# Nanobody design against a YchJ family protein

Target, a YchJ family protein from Alkalimarinus (possibly a single domain of it): MTNNLKCPCGGDYAEQSLSYSECCEPFISGSAKPEHCEQLMRSRYTAYSLAKVDYLMATWHPSKQADLNRQELVQSAESTEWLRLEVVKSHQQGNNGVIEFNAWFKDSDGQGQKSEMKCLHETSRFEKVGEQWYYVDGDVESPGLSSSGLSKVGRNDPCPCGSGKKYKKCCG

Starting binder, a nanobody (VHH) of 113 residues: EVQLVESGGGVVQPGGSLRLSCVASRISVSRRVMAWYRQTPGNQRDWLATIHLNGLLEYADSVKGRFTVSRDNAKNTVYLQMNSLRPEDTALYYCRDDLYDYWGQGTLVTVSS

The site is largely helical. One side includes the target's S49, L50 and V53, with loop residues A51 and K52 between them and Y20 and E25 nearby. The other runs along a helix from R70 to E78 and into a strand at T80 and E81. Loop residues N3, L5, P8 and S108 also belong to the site.

The starting binder meets the first side through CDR2 residues H52, L53, L56 and E58. It meets the second through R31 in CDR1 and L99 and Y100 in CDR3, with L53 spanning both. Numbering is sequential along each chain and follows no antibody scheme.

Each step mutates the reference, meaning the best design so far, and is compared with it. However plausible they look, all the structures and binding effects here are computed, not measured.

## 1. L53N

L53N, in CDR2, is predicted to diminish binding. The leucine lies against the target's L50, A51, A77 and E78, linking the two sides of the site. Asparagine is similar in size but polar, and probably suits this mostly nonpolar surface poorly. The variant has no reliable placement on the target, so its own contacts are unknown, and L53 stays.

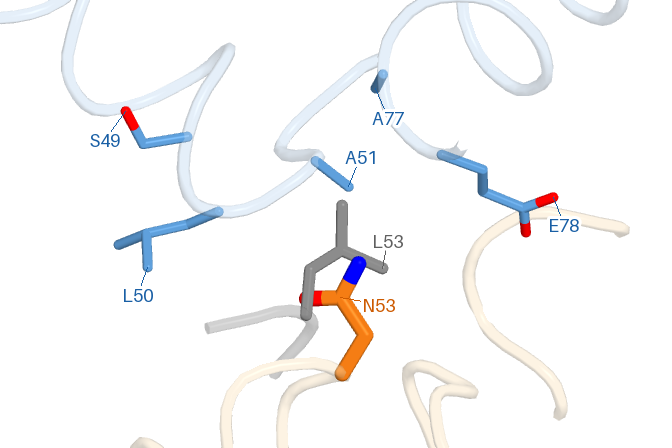
L53N near the target's L50, A51, A77 and E78, with the old side chain in gray, the new one in orange and target residues in blue. These views use one predicted model apiece and draw its polar contacts as dashes; the text goes by what most predictions agree on, which may be fewer bonds.

## 2. Y59R

Predicted affinity is lower with Y59R, also in CDR2. The tyrosine has no consistent contact with the target, and the arginine variant settles into no dependable binding mode. The contacts do not explain the loss, though Y59 may help support the nanobody's own structure. The mutation is dropped.

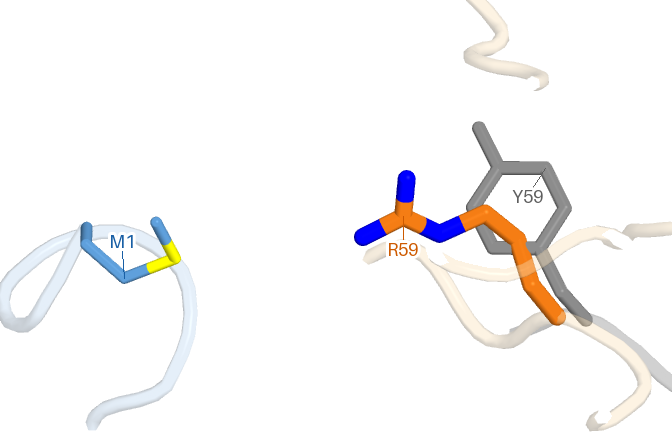
Y59R, shown with the target's M1.

## 3. R31V

R31V, in CDR1, gives a predicted loss. The arginine hydrogen-bonds to the target backbone at A77 and T80 and rests against E81. Valine is short and has no side-chain donor, so it cannot supply those bonds. This is a likely cause, although the variant's position on the target is uncertain. The reference keeps R31.

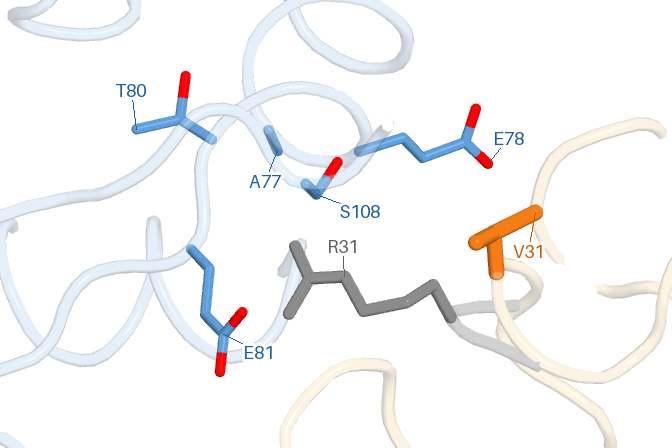
R31V laid onto the reference pose, near the target's A77, T80 and E81.

## 4. R32I

With R32I in CDR1, the modelled interaction gets weaker. R32 only grazes the target's E78, but it does place a positive charge near that acidic side chain. Isoleucine removes any such attraction, which may matter more than the light contact suggests. No trustworthy complex emerges to check this, and R32 is retained.

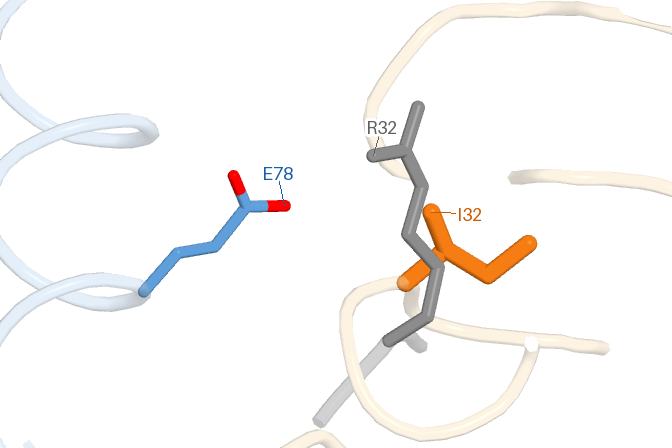
R32I superimposed on the reference pose, beside the target's E78.

## 5. E58W

Predicted binding is reduced by E58W in CDR2. The glutamate has mixed surroundings, forming a salt bridge with the target's K52 while sitting close to the like charge of its E25. Tryptophan removes both the attraction and the repulsion and adds considerable bulk. The variant cannot be placed with confidence, so it is unclear whether charge or size matters more. E58 stays.

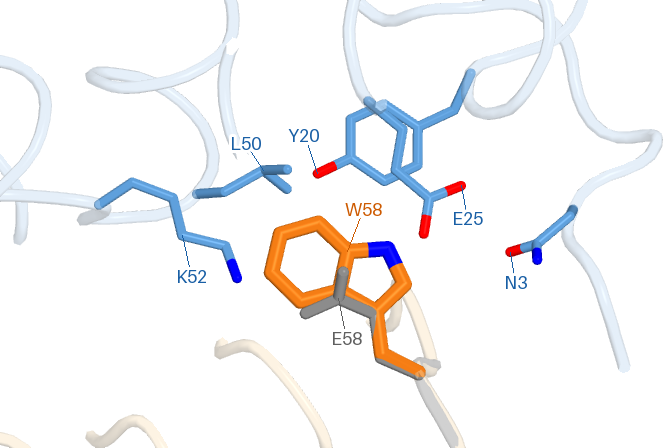
E58W laid onto the reference pose, with target residues including Y20, E25 and K52.

## 6. R31Y

R31Y is predicted to diminish binding. Tyrosine has more reach than valine and can donate a hydrogen bond, but its rigid, neutral ring is a poor copy of arginine. The target backbone at A77 and T80 seems to favor a flexible side chain with several donors at its tip. The variant's binding geometry remains unresolved, and it is set aside.

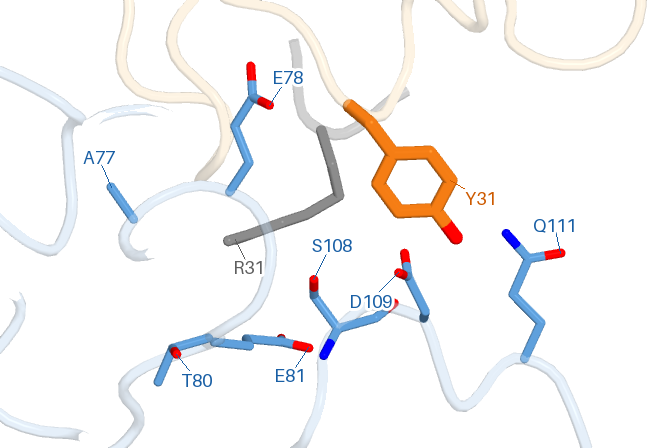
R31Y overlaid on the reference pose, near the target's A77, T80, E81 and S108.

## 7. L99S

In CDR3, L99S brings a predicted loss. The leucine side chain sits against the target's V74, and its backbone hydrogen-bonds to the target's R70. Serine could in principle keep the backbone bond, but offers little nonpolar surface to the valine. That is a plausible explanation, though no well-defined complex is obtained. The reference is unchanged.

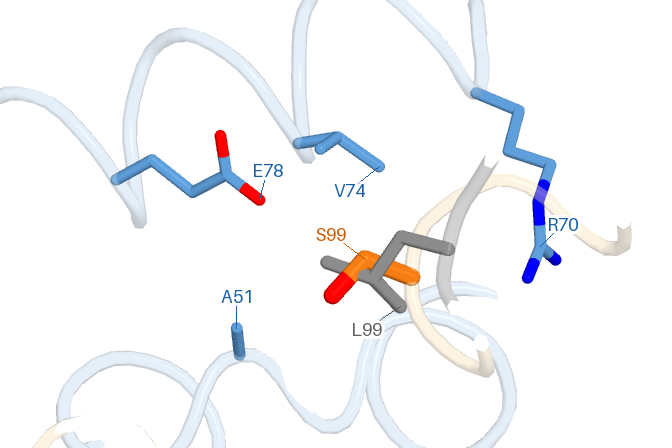
L99S, with the target's A51, R70, V74 and E78.

## 8. N54Y

The modelled interaction gets weaker with N54Y in CDR2. The asparagine makes only glancing contact with the target's P8, S49 and L50. A large ring might crowd this edge of the interface or alter the CDR2 turn, since asparagine adopts turn conformations more readily than most residues. With no firm placement for the variant, both ideas remain guesses. N54 stays.

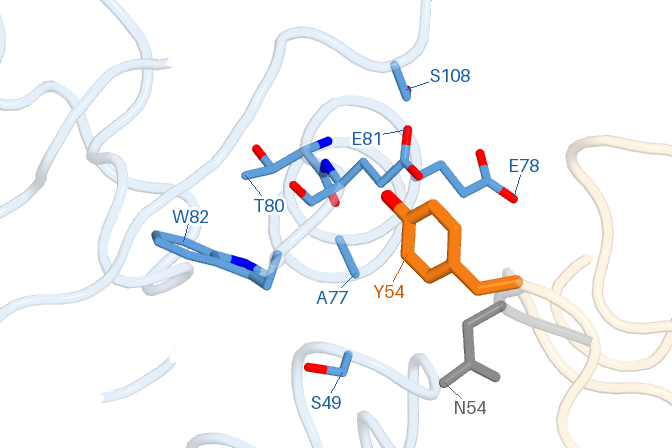
N54Y laid onto the reference pose, with target residues including S49, E81 and W82.

## 9. L99G

L99G lowers predicted affinity. Glycine removes the side chain that covers the target's V74 and makes CDR3 more flexible. As with serine, the variant finds no convincing position on the target. The two results together suggest that position 99 needs enough side chain to reach the helix, and glycine is not carried forward.

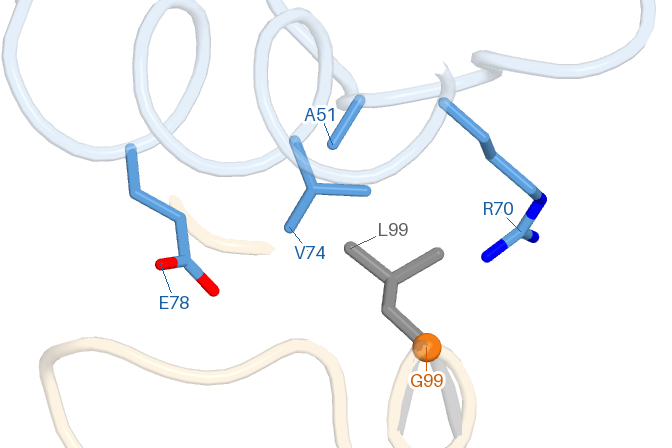
L99G superimposed on the reference pose, near the target's A51, R70, V74 and E78.

## 10. R32G

A predicted loss follows R32G. The arginine's light contact with the target's E78 has no counterpart in glycine, and the variant's docking is uncertain. Isoleucine and glycine differ greatly in bulk and flexibility, but both lack the positive charge, which makes charge a reasonable common explanation. R32 remains in the reference.

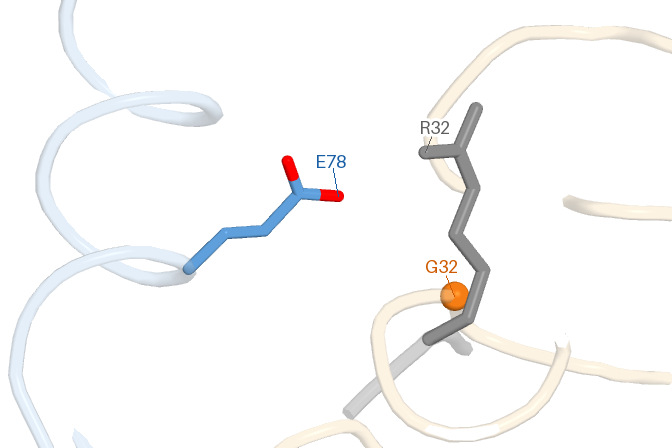
R32G laid onto the reference pose, beside the target's E78.

## 11. E58N

E58N is predicted to diminish binding. Asparagine is small and polar, so it adds none of tryptophan's bulk, yet it also gives up the salt bridge to the target's K52. That attraction therefore seems to outweigh the repulsion from the target's E25. The inference is tentative because neither variant yields a dependable complex. E58 is kept.

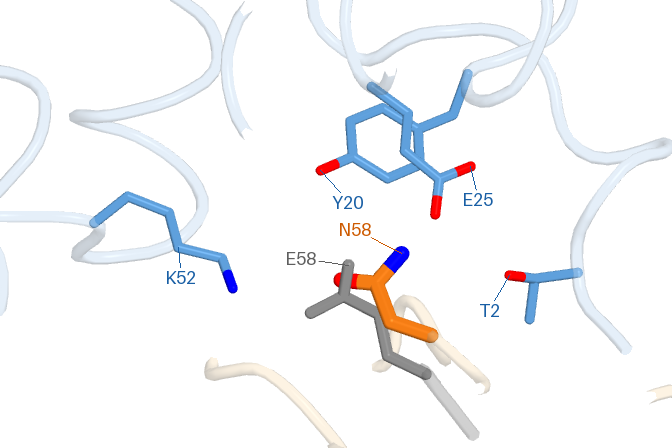
E58N, with the target's T2, Y20, E25 and K52.

## 12. L56Y

Predicted binding is essentially unchanged by L56Y in CDR2. The leucine nestles against the target's Y20 and L50. Tyrosine keeps those contacts, extends to the target's L5 and P8, and hydrogen-bonds to the backbone of its K6. Elsewhere, the binder's R31 loses contact with the target's E81.

The position evidently has room for a ring, but a wider footprint does not necessarily improve a design. The new contacts may be offset by the lost one, or may simply be worth little. The reference keeps L56.

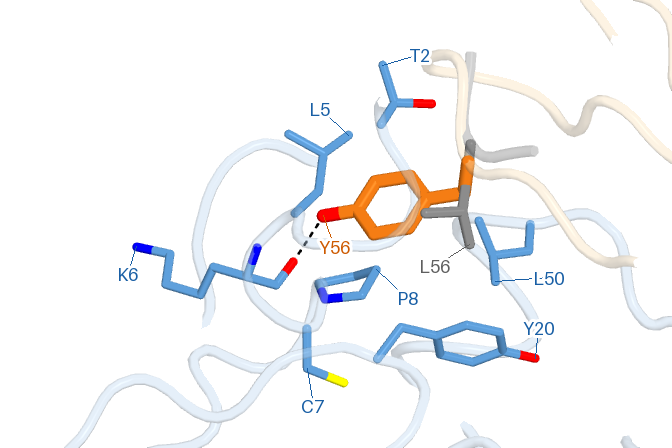
L56Y among target residues including L5, K6, P8, Y20 and L50.

## 13. N54F

With N54F, predicted affinity is lower. Phenylalanine replaces an asparagine that just brushes the target's P8, S49 and L50, and the resulting complex is too uncertain to read. Since tyrosine also fares worse, its hydroxyl is unlikely to be the problem. The shared aromatic bulk, or the loss of asparagine itself, fits both results. N54 stays.

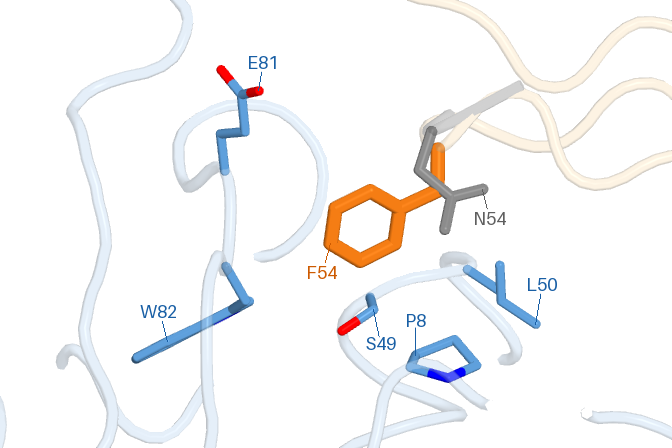
N54F overlaid on the reference pose, near the target's P8, S49 and L50.

## 14. V33A

V33A, in CDR1, reduces predicted binding. The valine lies at the fringe of the target's L50 and A51, and the alanine variant has no clear binding mode. So small a contact does not readily explain the result, although the branched side chain may help brace the neighboring binder loops. V33 is retained.

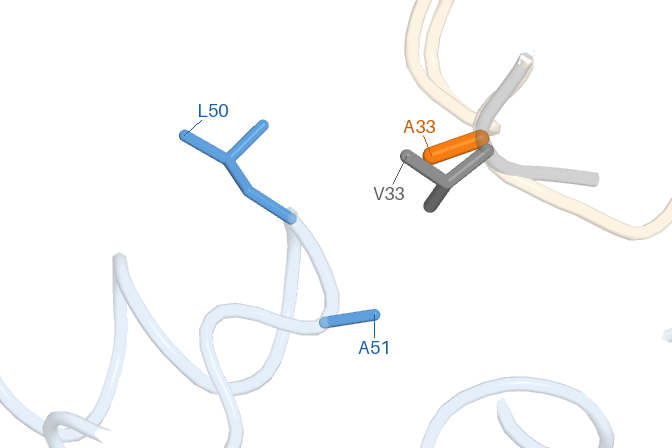
V33A laid onto the reference pose, with the target's L50 and A51.

## 15. H52W

H52W, in CDR2, gives a large predicted gain. The histidine contacts the target's L50 and K52 and hydrogen-bonds to the L50 backbone. Tryptophan gives up that bond but spreads across L50, A51 and K52. Its broad ring probably suits this surface, where even the lysine offers a nonpolar stretch of side chain.

Contacts also appear elsewhere. The binder's R31 gains a hydrogen bond to the target's S108, R32 forms a salt bridge with the target's E78, and N54 settles against the target's L50. This suggests that the larger ring helps seat both CDR1 and CDR2. The H52W design becomes the reference.

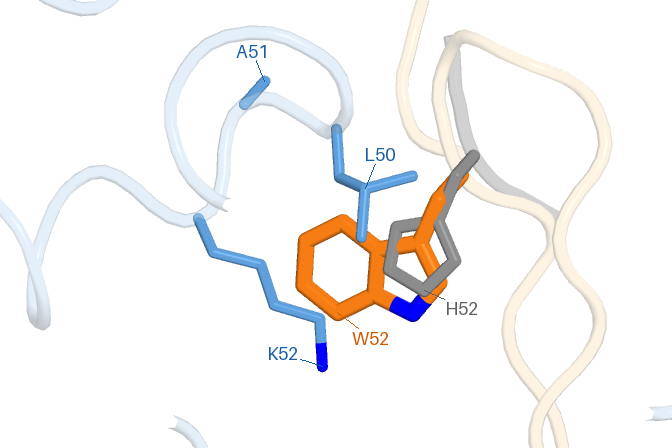
H52W beside the target's L50, A51 and K52.

## 16. L99Y

L99Y is predicted to boost binding. In the current reference, the leucine's only steady contact is with the target's V74. Tyrosine keeps it, adds contacts with the target's A51, V53 and R70, and hydrogen-bonds to the backbone of A51 and V53. The binder's L53 also gains a backbone-to-backbone hydrogen bond with the target's L50, while its L57 loses a backbone bond to the target's N3.

Where serine and glycine take surface away, tyrosine appears to fill the space between the two sides of the site and anchor its hydroxyl on the target backbone. The reference now carries H52W/L99Y.

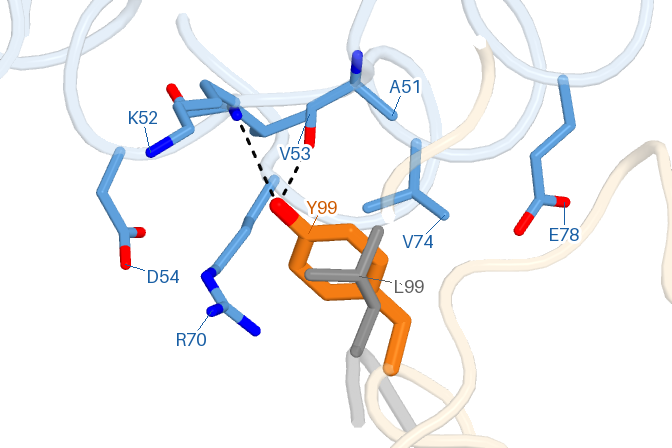
L99Y among target residues including A51, V53, R70 and V74.

## 17. R31K

The modelled interaction gets weaker with R31K. In this reference, the arginine hydrogen-bonds to the target backbone at A77, E78 and T80, bonds to S108, and lies against E81 and S108. Lysine loses this network and only skims the target's E78, S108 and G110.

Because lysine keeps the positive charge, charge alone appears insufficient. Together with the valine and tyrosine results, this points to arginine's flat guanidinium group, which can donate hydrogen bonds in several directions at once. R31 stays.

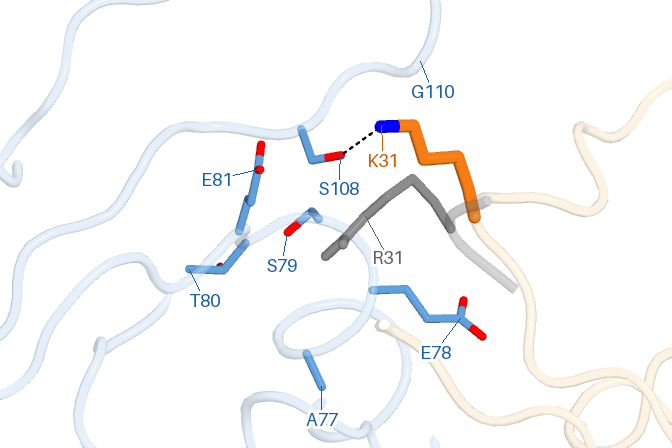
R31K near target residues including A77, E78, T80, E81, S108 and G110.

## 18. L57Y

Predicted binding is improved by L57Y in CDR2. The leucine is only marginally in contact with the target's N3. With tyrosine, the binder backbone at this position hydrogen-bonds to N3, restoring the link lost in step 16. The ring has no steady target contact of its own, so it may act indirectly by holding this stretch of CDR2 in place. The mutation is carried forward.

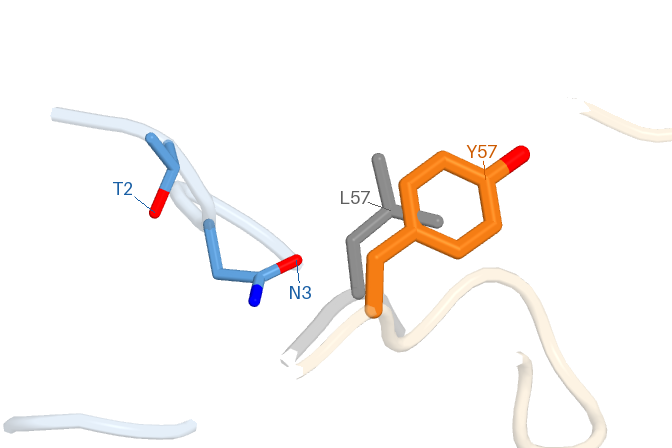
L57Y, with the target's T2 and N3.

## The resulting design

The best design overall is H52W/L57Y/L99Y: EVQLVESGGGVVQPGGSLRLSCVASRISVSRRVMAWYRQTPGNQRDWLATIWLNGLYEYADSVKGRFTVSRDNAKNTVYLQMNSLRPEDTALYYCRDDYYDYWGQGTLVTVSS

Its predicted affinity is much higher than that of the starting nanobody, and its interface is modelled with confidence. In this complex W52 lies mainly against the target's A51 and K52, and Y99 adds a hydrogen bond from its own backbone to the target's Q71.

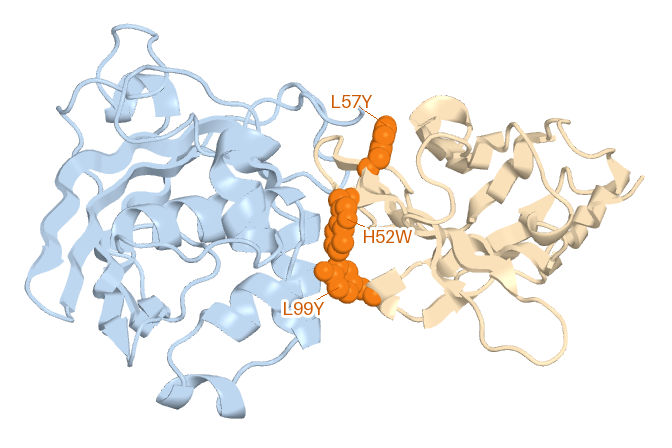
The whole final complex, with the target in pale blue, the binder in pale orange and the side chains that differ from the start as orange spheres.

## What this target wants from a binder

The predictions favor large aromatic side chains around the target's L50 to V53 segment. Tryptophan at binder position 52 covers A51 and K52 and brings the largest predicted gain. Tyrosine at 99 bridges from that segment to the target's R70 and V74, combining nonpolar contact with hydrogen bonds to the target backbone. Leucine at 53 and either leucine or tyrosine at 56 complete the cover over the target's L50. The binder's Y100 contacts the target's V74 and E78, though no substitution tests its importance.

Around this core, the predictions favor specific polar partners: arginine at 31 for the target's S108 and its backbone at A77, E78 and T80, arginine at 32 for E78, and glutamate at 58 for K52. Tyrosine at 57 is preferred to leucine, apparently for supporting a backbone bond to the target's N3.

The predictions argue against small residues at 99, asparagine at 53, aromatic rings at 54, loss of the charge at 32 or 58, and replacing R31, even with lysine. They also favor keeping V33 and Y59, which shows that a binder residue with little target contact is not necessarily free to change.